# Side-chain replacements in a minibinder against a halobacterial NUDIX protein

How does a small protein grip a surface crowded with carboxylates? Charged groups are well solvated, so a binder that covers them must make up for the water it displaces. That is the problem at this site on a NUDIX domain-containing protein from Halobacteria, where acidic residues lie among glycine-rich segments and a few hydrophobic side chains.

Target sequence: MPEEVNRETVERRRDRLLDEYGEVRITEEREIVDAEKFPQLRALSRDGYTGGAYAWVVRRPEQAAALTESMPDEVNEGAAVLMILGRGGERWGLAGGGREDCETYEEAAVREVHEETGVDCDLTDLFLIRHRVATSDGDHGERLHTLSVFFDAEYSGGHVEIQPGELNGAAWFERPPARLYPENAYRAAAFWDDFETDGDPLAEYGE

Starting binder, 72 residues: MSVEERLEALEERIEALRTGKRDPDVIQDVINRLKEIRREYPGDPEVQAVVKELLRQARKMMYRVQDDPKFR

Co-folded model of the target and the binder:
């Protein structure tokens, strides 16, 4: 049996999330990582990296009113979702990032949303857990377990101020961007009535 | 080279990575050298505090380039 790095920890944390939030969509994904990159990812996992947390942060139009009062009437007419464009990336995605130290995935989501974008949010629900298992394409060895955890959230304050050197942009979207990460298409299809996808949005993400 | 000079050099490498190309091999080398300093100075709280913060920054860069599709 190959060594299962962080499996018990990841399963315990996944089970806690299910107990707290109830029924949540879970995917289990196996990734094959290049033998050259695997030792670096393994070192992260052995140092305690178990994945990260992301948030679908919604701002209602009345929450934007003071910020947009002097702007054209068309601005912020509906609920909007905070999205980010990472440095070097071509697709918009959710703010979030890796869990650090002893924090929970909830704490990581709120912290990373603030660090990346300046926005404060309150988590309201959990909508997806991705249990990811990475293996090497070269050597026999370890399986590296992580979670990618996705929360719903409400805007609670702050103004967009992107993290220097990390993002090319952050913005509030009343409509989905044309280029969206596949993992986010699942939530976008549930949130926007006229957003369409071809088949299961998560089938393409987890290959 | 003094430990202070070693830490200053690693901090400069982290800044270069932050504002430039984030080569995972370079990030890993920084992490490894910080771990060496941590082991060499176990009873020095000032060194331990600087190493802890620099490791946090380097590891954050590593997981972003290795495991976060927003940054690949």
């Amino acid at each position: 049996m190959p060594e299962e790095v962080n499996r018990e920890t990841v399963e315990r944390r996944r089970d806690r999330l299910l107990d707290e939030y109830g029924e949540v969509r879970i995917t289990e994904e196996r990734e094959i990582v290049d033998a050259e990159k695997f030792p670096q990812l393994r070192a992260l996992s052995r140092d305690g990296y178990t994945g990260g947390a992301y948030a679908w942060v919604v701002r209602r139009p009345e929450q934007a009113a003071a910020l947009t009062e002097s702007m054209p009437d068309e601005v912020n007419e509906g609920a909007a979702v905070l999205m980010i464009l990472g440095r070097g990336g071509e697709r918009w995605g959710l703010a979030g990032g890796g869990r650090e130290d002893c924090e929970t995935y909830e704490e990581a989501a709120v912290r990373e949303v603030h660090e990346e974008t300046g926005v404060d949010c309150d988590l309201t629900d959990l909508f997806l857990i991705r249990h990811r298992v990475a293996t090497s394409d070269g050597d026999h060895g370890e399986r590296l377990h992580t979670l990618s955890v996705f929360f719903d959230a409400e805007y609670s304050g702050g103004h967009v101020e992107i993290q220097p050197g990390e993002l090319n942009g952050a913005a509030w979207f009343e409509r989905p961007p044309a280029r969206l990460y596949p993992e986010n298409a699942y939530r976008a299809a549930a949130f926007w009535d006229d957003f369409e996808t071809d088949g299961d949005p998560l089938a393409e993400y987890g290959e | 080279m003094s430990v202070e000079e070693r830490l200053e050099a690693l901090e400069e490498r982290i800044e270069a990575l932050r504002t430039g190309k984030r080569d995972p091999d370079v990030i890993q080398d920084v992490i490894n050298r910080l771990k060496e300093i941590r082991r060499e100075y176990p009873g020095d709280p000032e060194v331990q505090a600087v190493v802890k913060e620099l490791l946090r920054q380097a590891r954050k860069m590593m997981y972003r380039v290795q495991d976060d599709p927003k940054f690949r």

All structures and outcomes here come from computation, not from experiment. Each trial makes one or two replacements in the incumbent, the best design so far, and is judged against it.

## Trial 1: T19Q

With T19Q, predicted binding holds steady. T19, in the binder's first helix, hydrogen-bonds to target R87 through its backbone, and glutamine does the same. A main-chain bond plausibly cares little which side chain is attached. The starting design remains the incumbent.

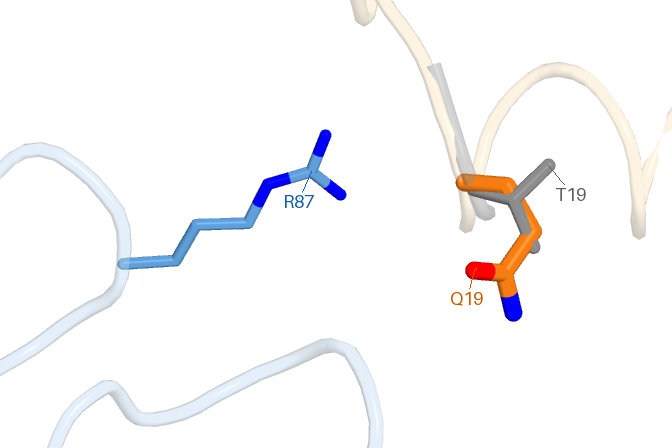
T19Q beside target R87, with the old side chain in gray, the new one in orange and the target in blue. The close-ups each come from a single predicted structure, whose polar contacts are dashed; the description keeps to bonds found in a majority of the models.

## Trial 2: M62Y

In silico, the M62Y variant's affinity falls far below the incumbent's. M62, in the binder's third helix, rests against target Q40 and L44. The tyrosine variant cannot be placed reliably, so there are no new contacts to interpret. A rigid ring may not fit where a flexible methionine does, and M62 stays.

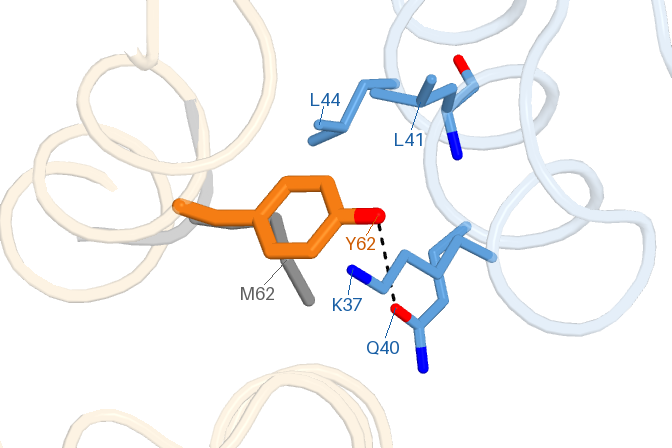
M62Y with target K37, Q40, L41 and L44.

## Trial 3: D25N

The prediction for D25N is probably a neutral change. Aspartate and asparagine both hydrogen-bond to target Q40 from the binder's second helix, which suggests that the charge is dispensable. Elsewhere, binder D67 gains contact with target L41, while binder R72 approaches the similarly charged target R132. The replacement is not kept.

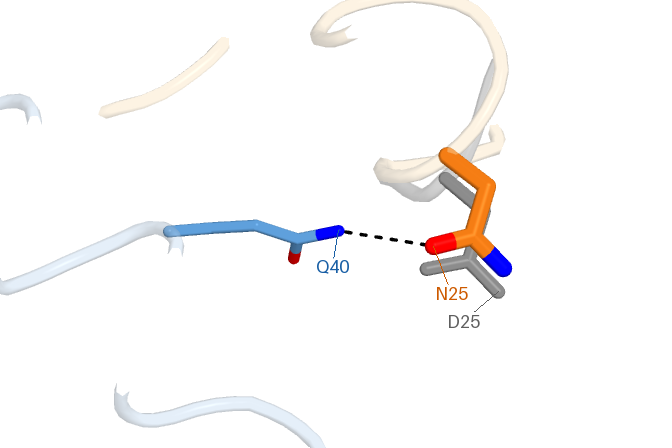
D25N next to target Q40.

## Trial 4: P24Y and Y63Q

P24Y with Y63Q reads as a probable loss in predicted affinity. In the second helix, P24 only grazes target Q40, whereas tyrosine lies against K37 and Q40 and hydrogen-bonds to the backbone of E36. In the third helix, Y63 fits against target Y49, G97 and G98, with hydrogen bonds to the G98 backbone and E112. Glutamine retains only the Y49 contact.

The binder also shifts, and its D25 and Q66 lose their bonds to target Q40 as other contacts form. Losing the ring at 63 is a plausible cost, but this trial cannot separate the two replacements. Both are dropped.

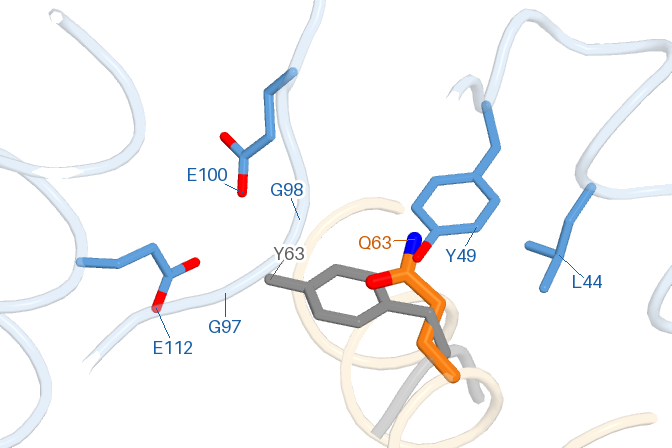
Y63Q among target L44, Y49, G97, G98, E100 and E112.

## Trial 5: D25A and D67L

D25A and D67L, when placed in the incumbent, shift modelled binding unfavorably. Alanine gives up the hydrogen bond to target Q40. D67, in the third helix, sits near the like charge of target E31, but it hydrogen-bonds to Y49 and forms a salt bridge with R132. Leucine exchanges these for contact with target L41.

Binder Y63 also loses its bonds to target G98 and E112, gaining one to Y54. The new packing apparently does not repay the lost polar pairings, and neither replacement is retained.

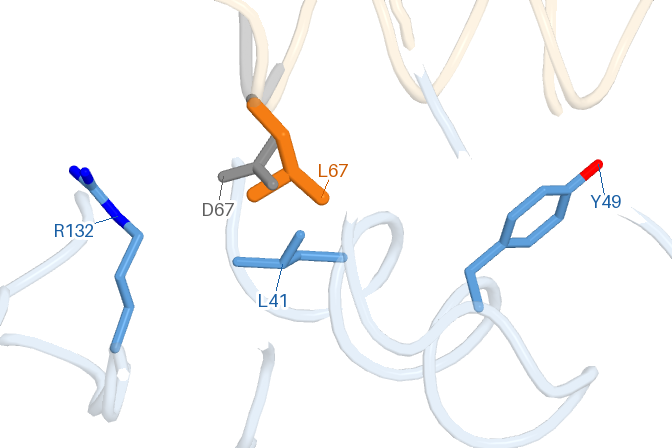
D67L with target L41, Y49 and R132.

## Trial 6: K60N and R64S

K60N with R64S leaves the design a weaker binder by prediction. Both third-helix residues face acidic groups: K60 pairs with target E112 and E115, and R64 with E112, E116 and E166. Asparagine only brushes the target, and serine makes no lasting contact. The binder moves, and its Y63 loses hydrogen bonds as well. Removing positive charge opposite a glutamate cluster is the likely cause. The incumbent stands.

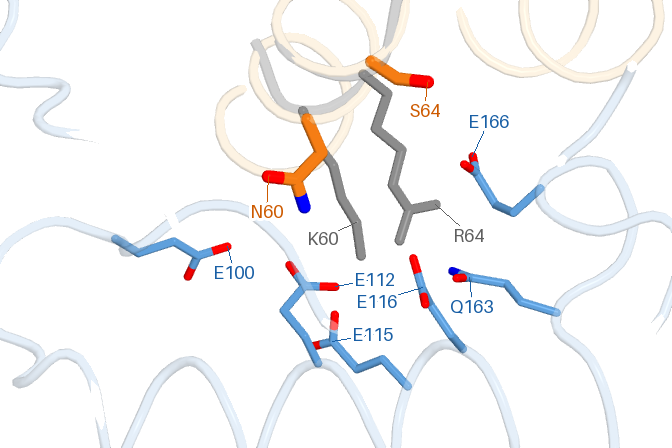
K60N and R64S facing target E100, E112, E115, E116, Q163 and E166.

## Trial 7: P24S and K60R

With P24S and K60R, computed binding improves. Serine offers a hydroxyl that proline lacks, and it hydrogen-bonds to target K37 and Q40. Arginine at 60 keeps the salt bridge to target E112 and loses the one to E115, but it gains a bond to Q163 and avoids the positive R111. Either replacement could supply the benefit, and both enter the new incumbent.

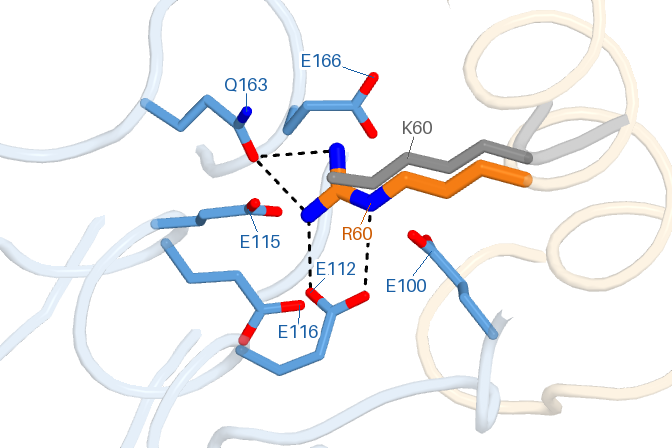
K60R among target residues including E112, E115 and Q163.

## Trial 8: R59K and R60K

In silico, affinity with R59K and R60K improves over the incumbent. At 59, in the third helix, lysine touches target L44 and forms a salt bridge with D47, just as arginine does. At 60, the restored lysine again pairs with target E112 and E115, close to R111.

The contacts do not settle which replacement helps. Both are carried forward, so the incumbent now differs from the start only by P24S and R59K.

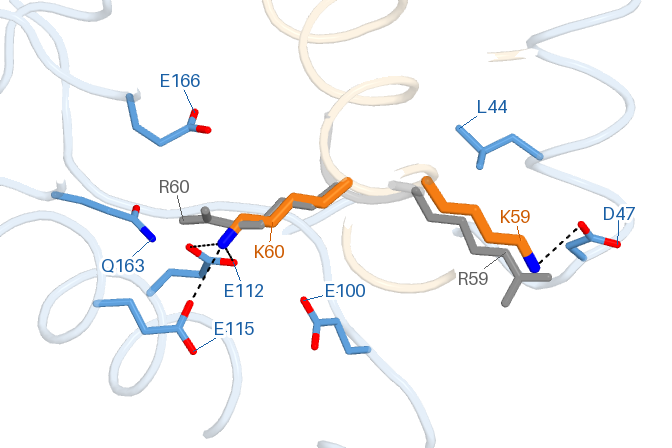
R59K and R60K with target residues including L44, D47, E112 and E115.

## Trial 9: K59R and M62Q

For K59R with M62Q, expect a large loss in affinity. Arginine preserves the contacts with target L44 and D47. Glutamine at 62 still touches target L44 but no longer packs against Q40. Since earlier incumbents carry R59, suspicion falls on putting a polar amide in methionine's place, although M62Q is not tested alone. The pair is rejected.

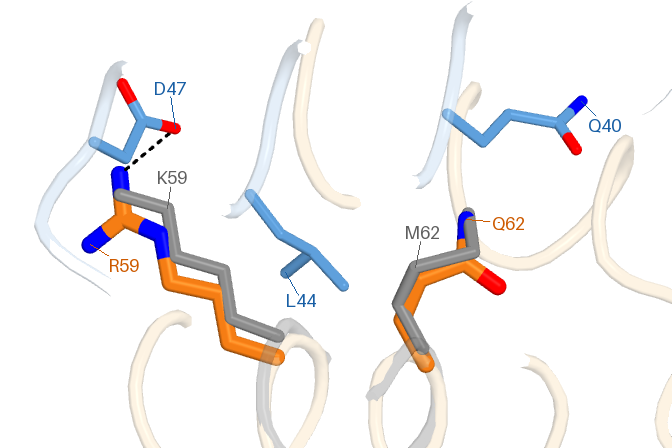
K59R and M62Q beside target Q40, L44 and D47.

## Trial 10: M61L

M61L probably makes no real difference to predicted affinity. This third-helix methionine has no persistent partner on the target, and leucine merely skims E166. Binder R72 again comes near target R132. Unlike its neighbor at 62, position 61 seems peripheral to the interface, and the incumbent keeps M61.

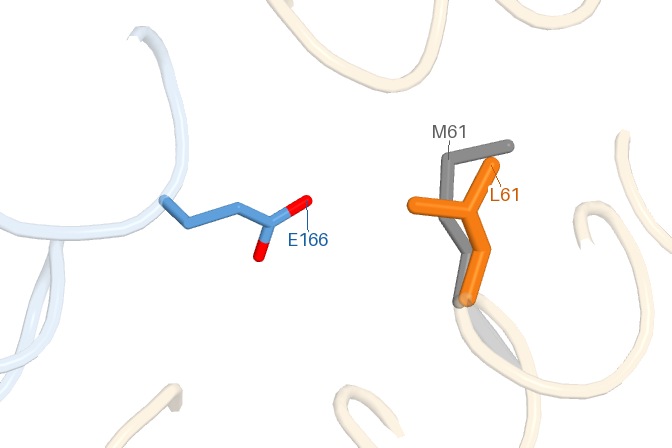
M61L near target E166.

## Trial 11: S24Y

Placed in the incumbent, S24Y shifts predicted binding sharply for the worse. It removes the serine that bonds to target K37 and Q40, and the variant has no trustworthy modelled arrangement. Tyrosine does find contacts here in trial 4, but in a shifted complex that also fares worse. Together, the results suggest that a large ring is hard to accommodate at 24. Serine stays.

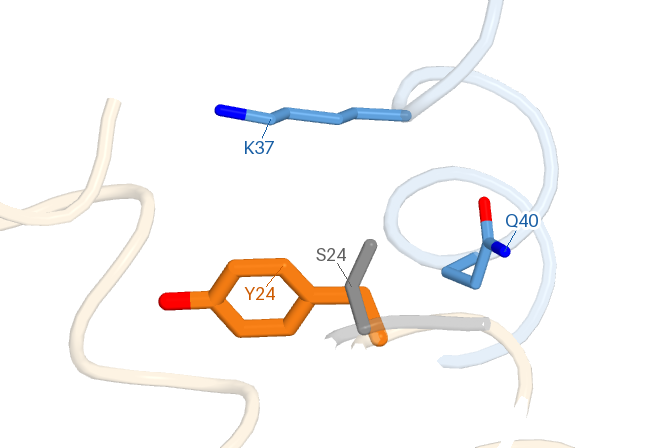
S24Y with target K37 and Q40.

## Trial 12: K59I and R64K

K59I with R64K is predicted to leave a much weaker binder. Isoleucine keeps contact with target L44 but cannot form a salt bridge with D47. Lysine at 64 retains the charge, yet pairs only with target E166, losing E112 and E116. Arginine's broad guanidinium group can engage several carboxylates at once, which may explain why lysine covers less of this cluster. Both losses may contribute, and neither replacement is kept.

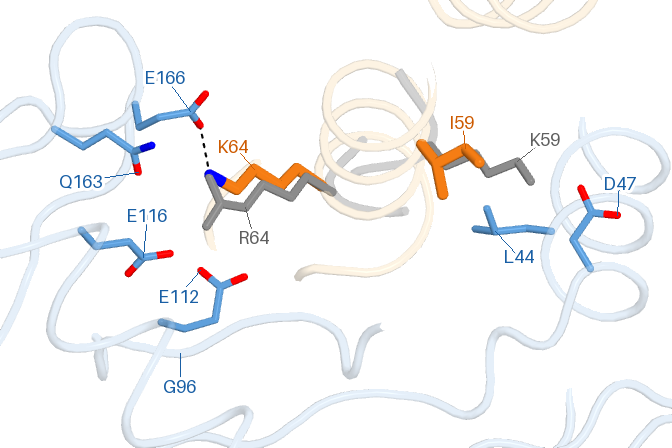
K59I and R64K with target residues including L44, D47, E112, E116 and E166.

## Trial 13: Q66L

With Q66L, modelled binding improves. Glutamine in the third helix hydrogen-bonds to target Q40, whereas leucine nestles against K37, Q40 and L41. The backbone of binder P69 also regains a bond to target Y181.

Lysine and glutamine have nonpolar stems beneath their polar tips, so these target residues can form a hydrophobic patch with L41. Covering it is probably worth more than a hydrogen bond that competes with water. L66 joins the incumbent.

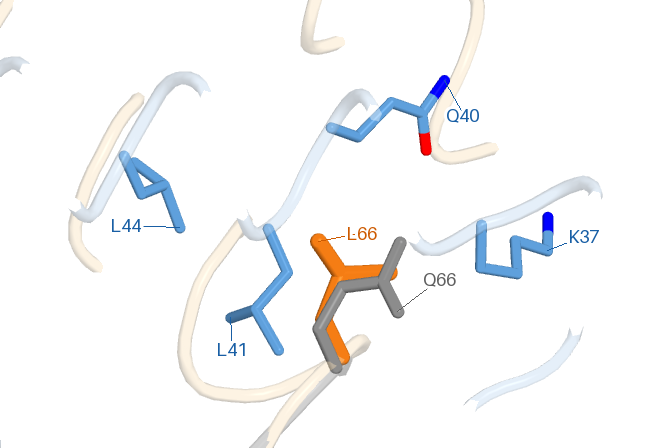
Q66L against target K37, Q40, L41 and L44.

## Trial 14: R22Y and D68Y

Computed affinity with R22Y and D68Y declines steeply relative to the incumbent. Both positions lie in binder loops. Tyrosine at 22 keeps the bond to the backbone of target G165 and replaces a like-charge approach to R87 with packing, but the salt bridge to E166 becomes a hydrogen bond. D68 scarcely reaches target Y54, while tyrosine bonds to E116 and the G96 backbone.

The binder repositions. Its R72 gains contacts, but its D67, P69 and K70 lose interactions with target L41, Y181 and I84, respectively. The new bonds may come at the expense of the overall fit, and the pair is discarded.

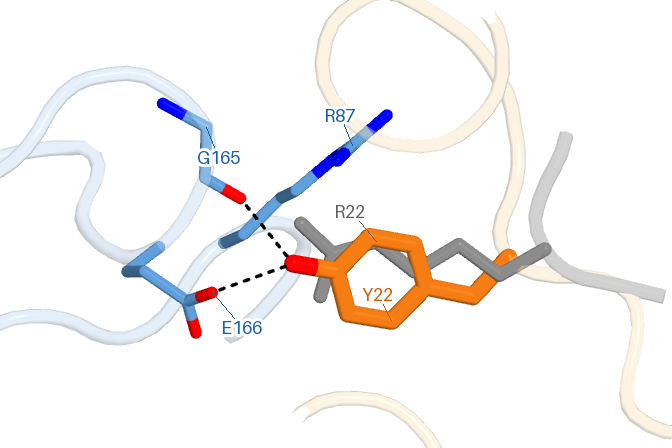
R22Y with target R87, G165 and E166.

## Trial 15: R18I

R18I is predicted to be roughly neutral. Arginine and isoleucine at this first-helix position make the same backbone hydrogen bond to target R87. As at position 19, the side chain appears to matter little, and the incumbent is unchanged.

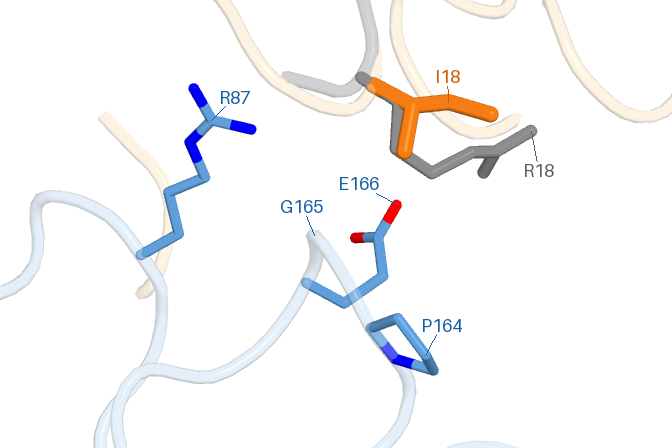
R18I near target R87, P164, G165 and E166.

## The resulting design and what the target wants

The best design is the incumbent from trial 13, which carries P24S, R59K and Q66L. It is predicted to bind far better than the start, and its interface is modelled with confidence.

Final sequence: MSVEERLEALEERIEALRTGKRDSDVIQDVINRLKEIRREYPGDPEVQAVVKELLRQAKKMMYRVLDDPKFR

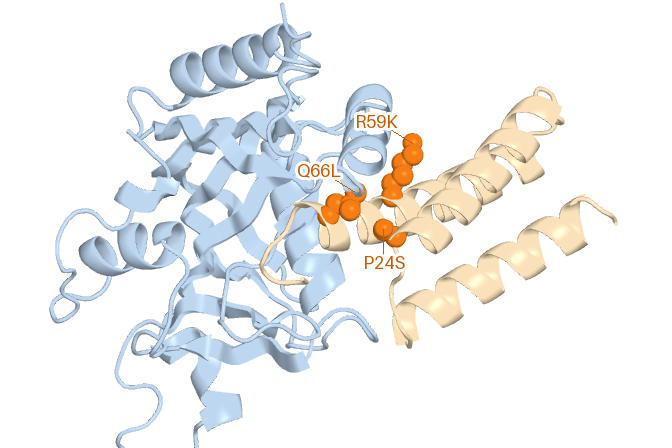
The whole final complex, with the target in pale blue, the binder in pale orange and the side chains that differ from the start as orange spheres.

The predictions favor a binder whose third helix carries most of the interface and matches each patch chemically. The acidic regions call for positive side chains: lysine at 59 for target D47, lysine at 60 for E112 and E115, and arginine at 64 for E112, E116 and E166. The target helix from K37 to L44 suits nonpolar methionine at binder position 62 and leucine at 66, with a small hydrogen-bonding serine at 24. Binder Y63, against target Y49 and G98, and binder D67, paired with target R132, appear worth preserving, although the evidence for them, as for the basic residues, comes from double replacements.

Binder positions 18, 19, 25 and 61 tolerate the single replacements tried. The predictions disfavor tyrosine at 24 or 62, paired tyrosines at 22 and 68, and combinations that strip salt bridges from the third helix without supplying new polar partners.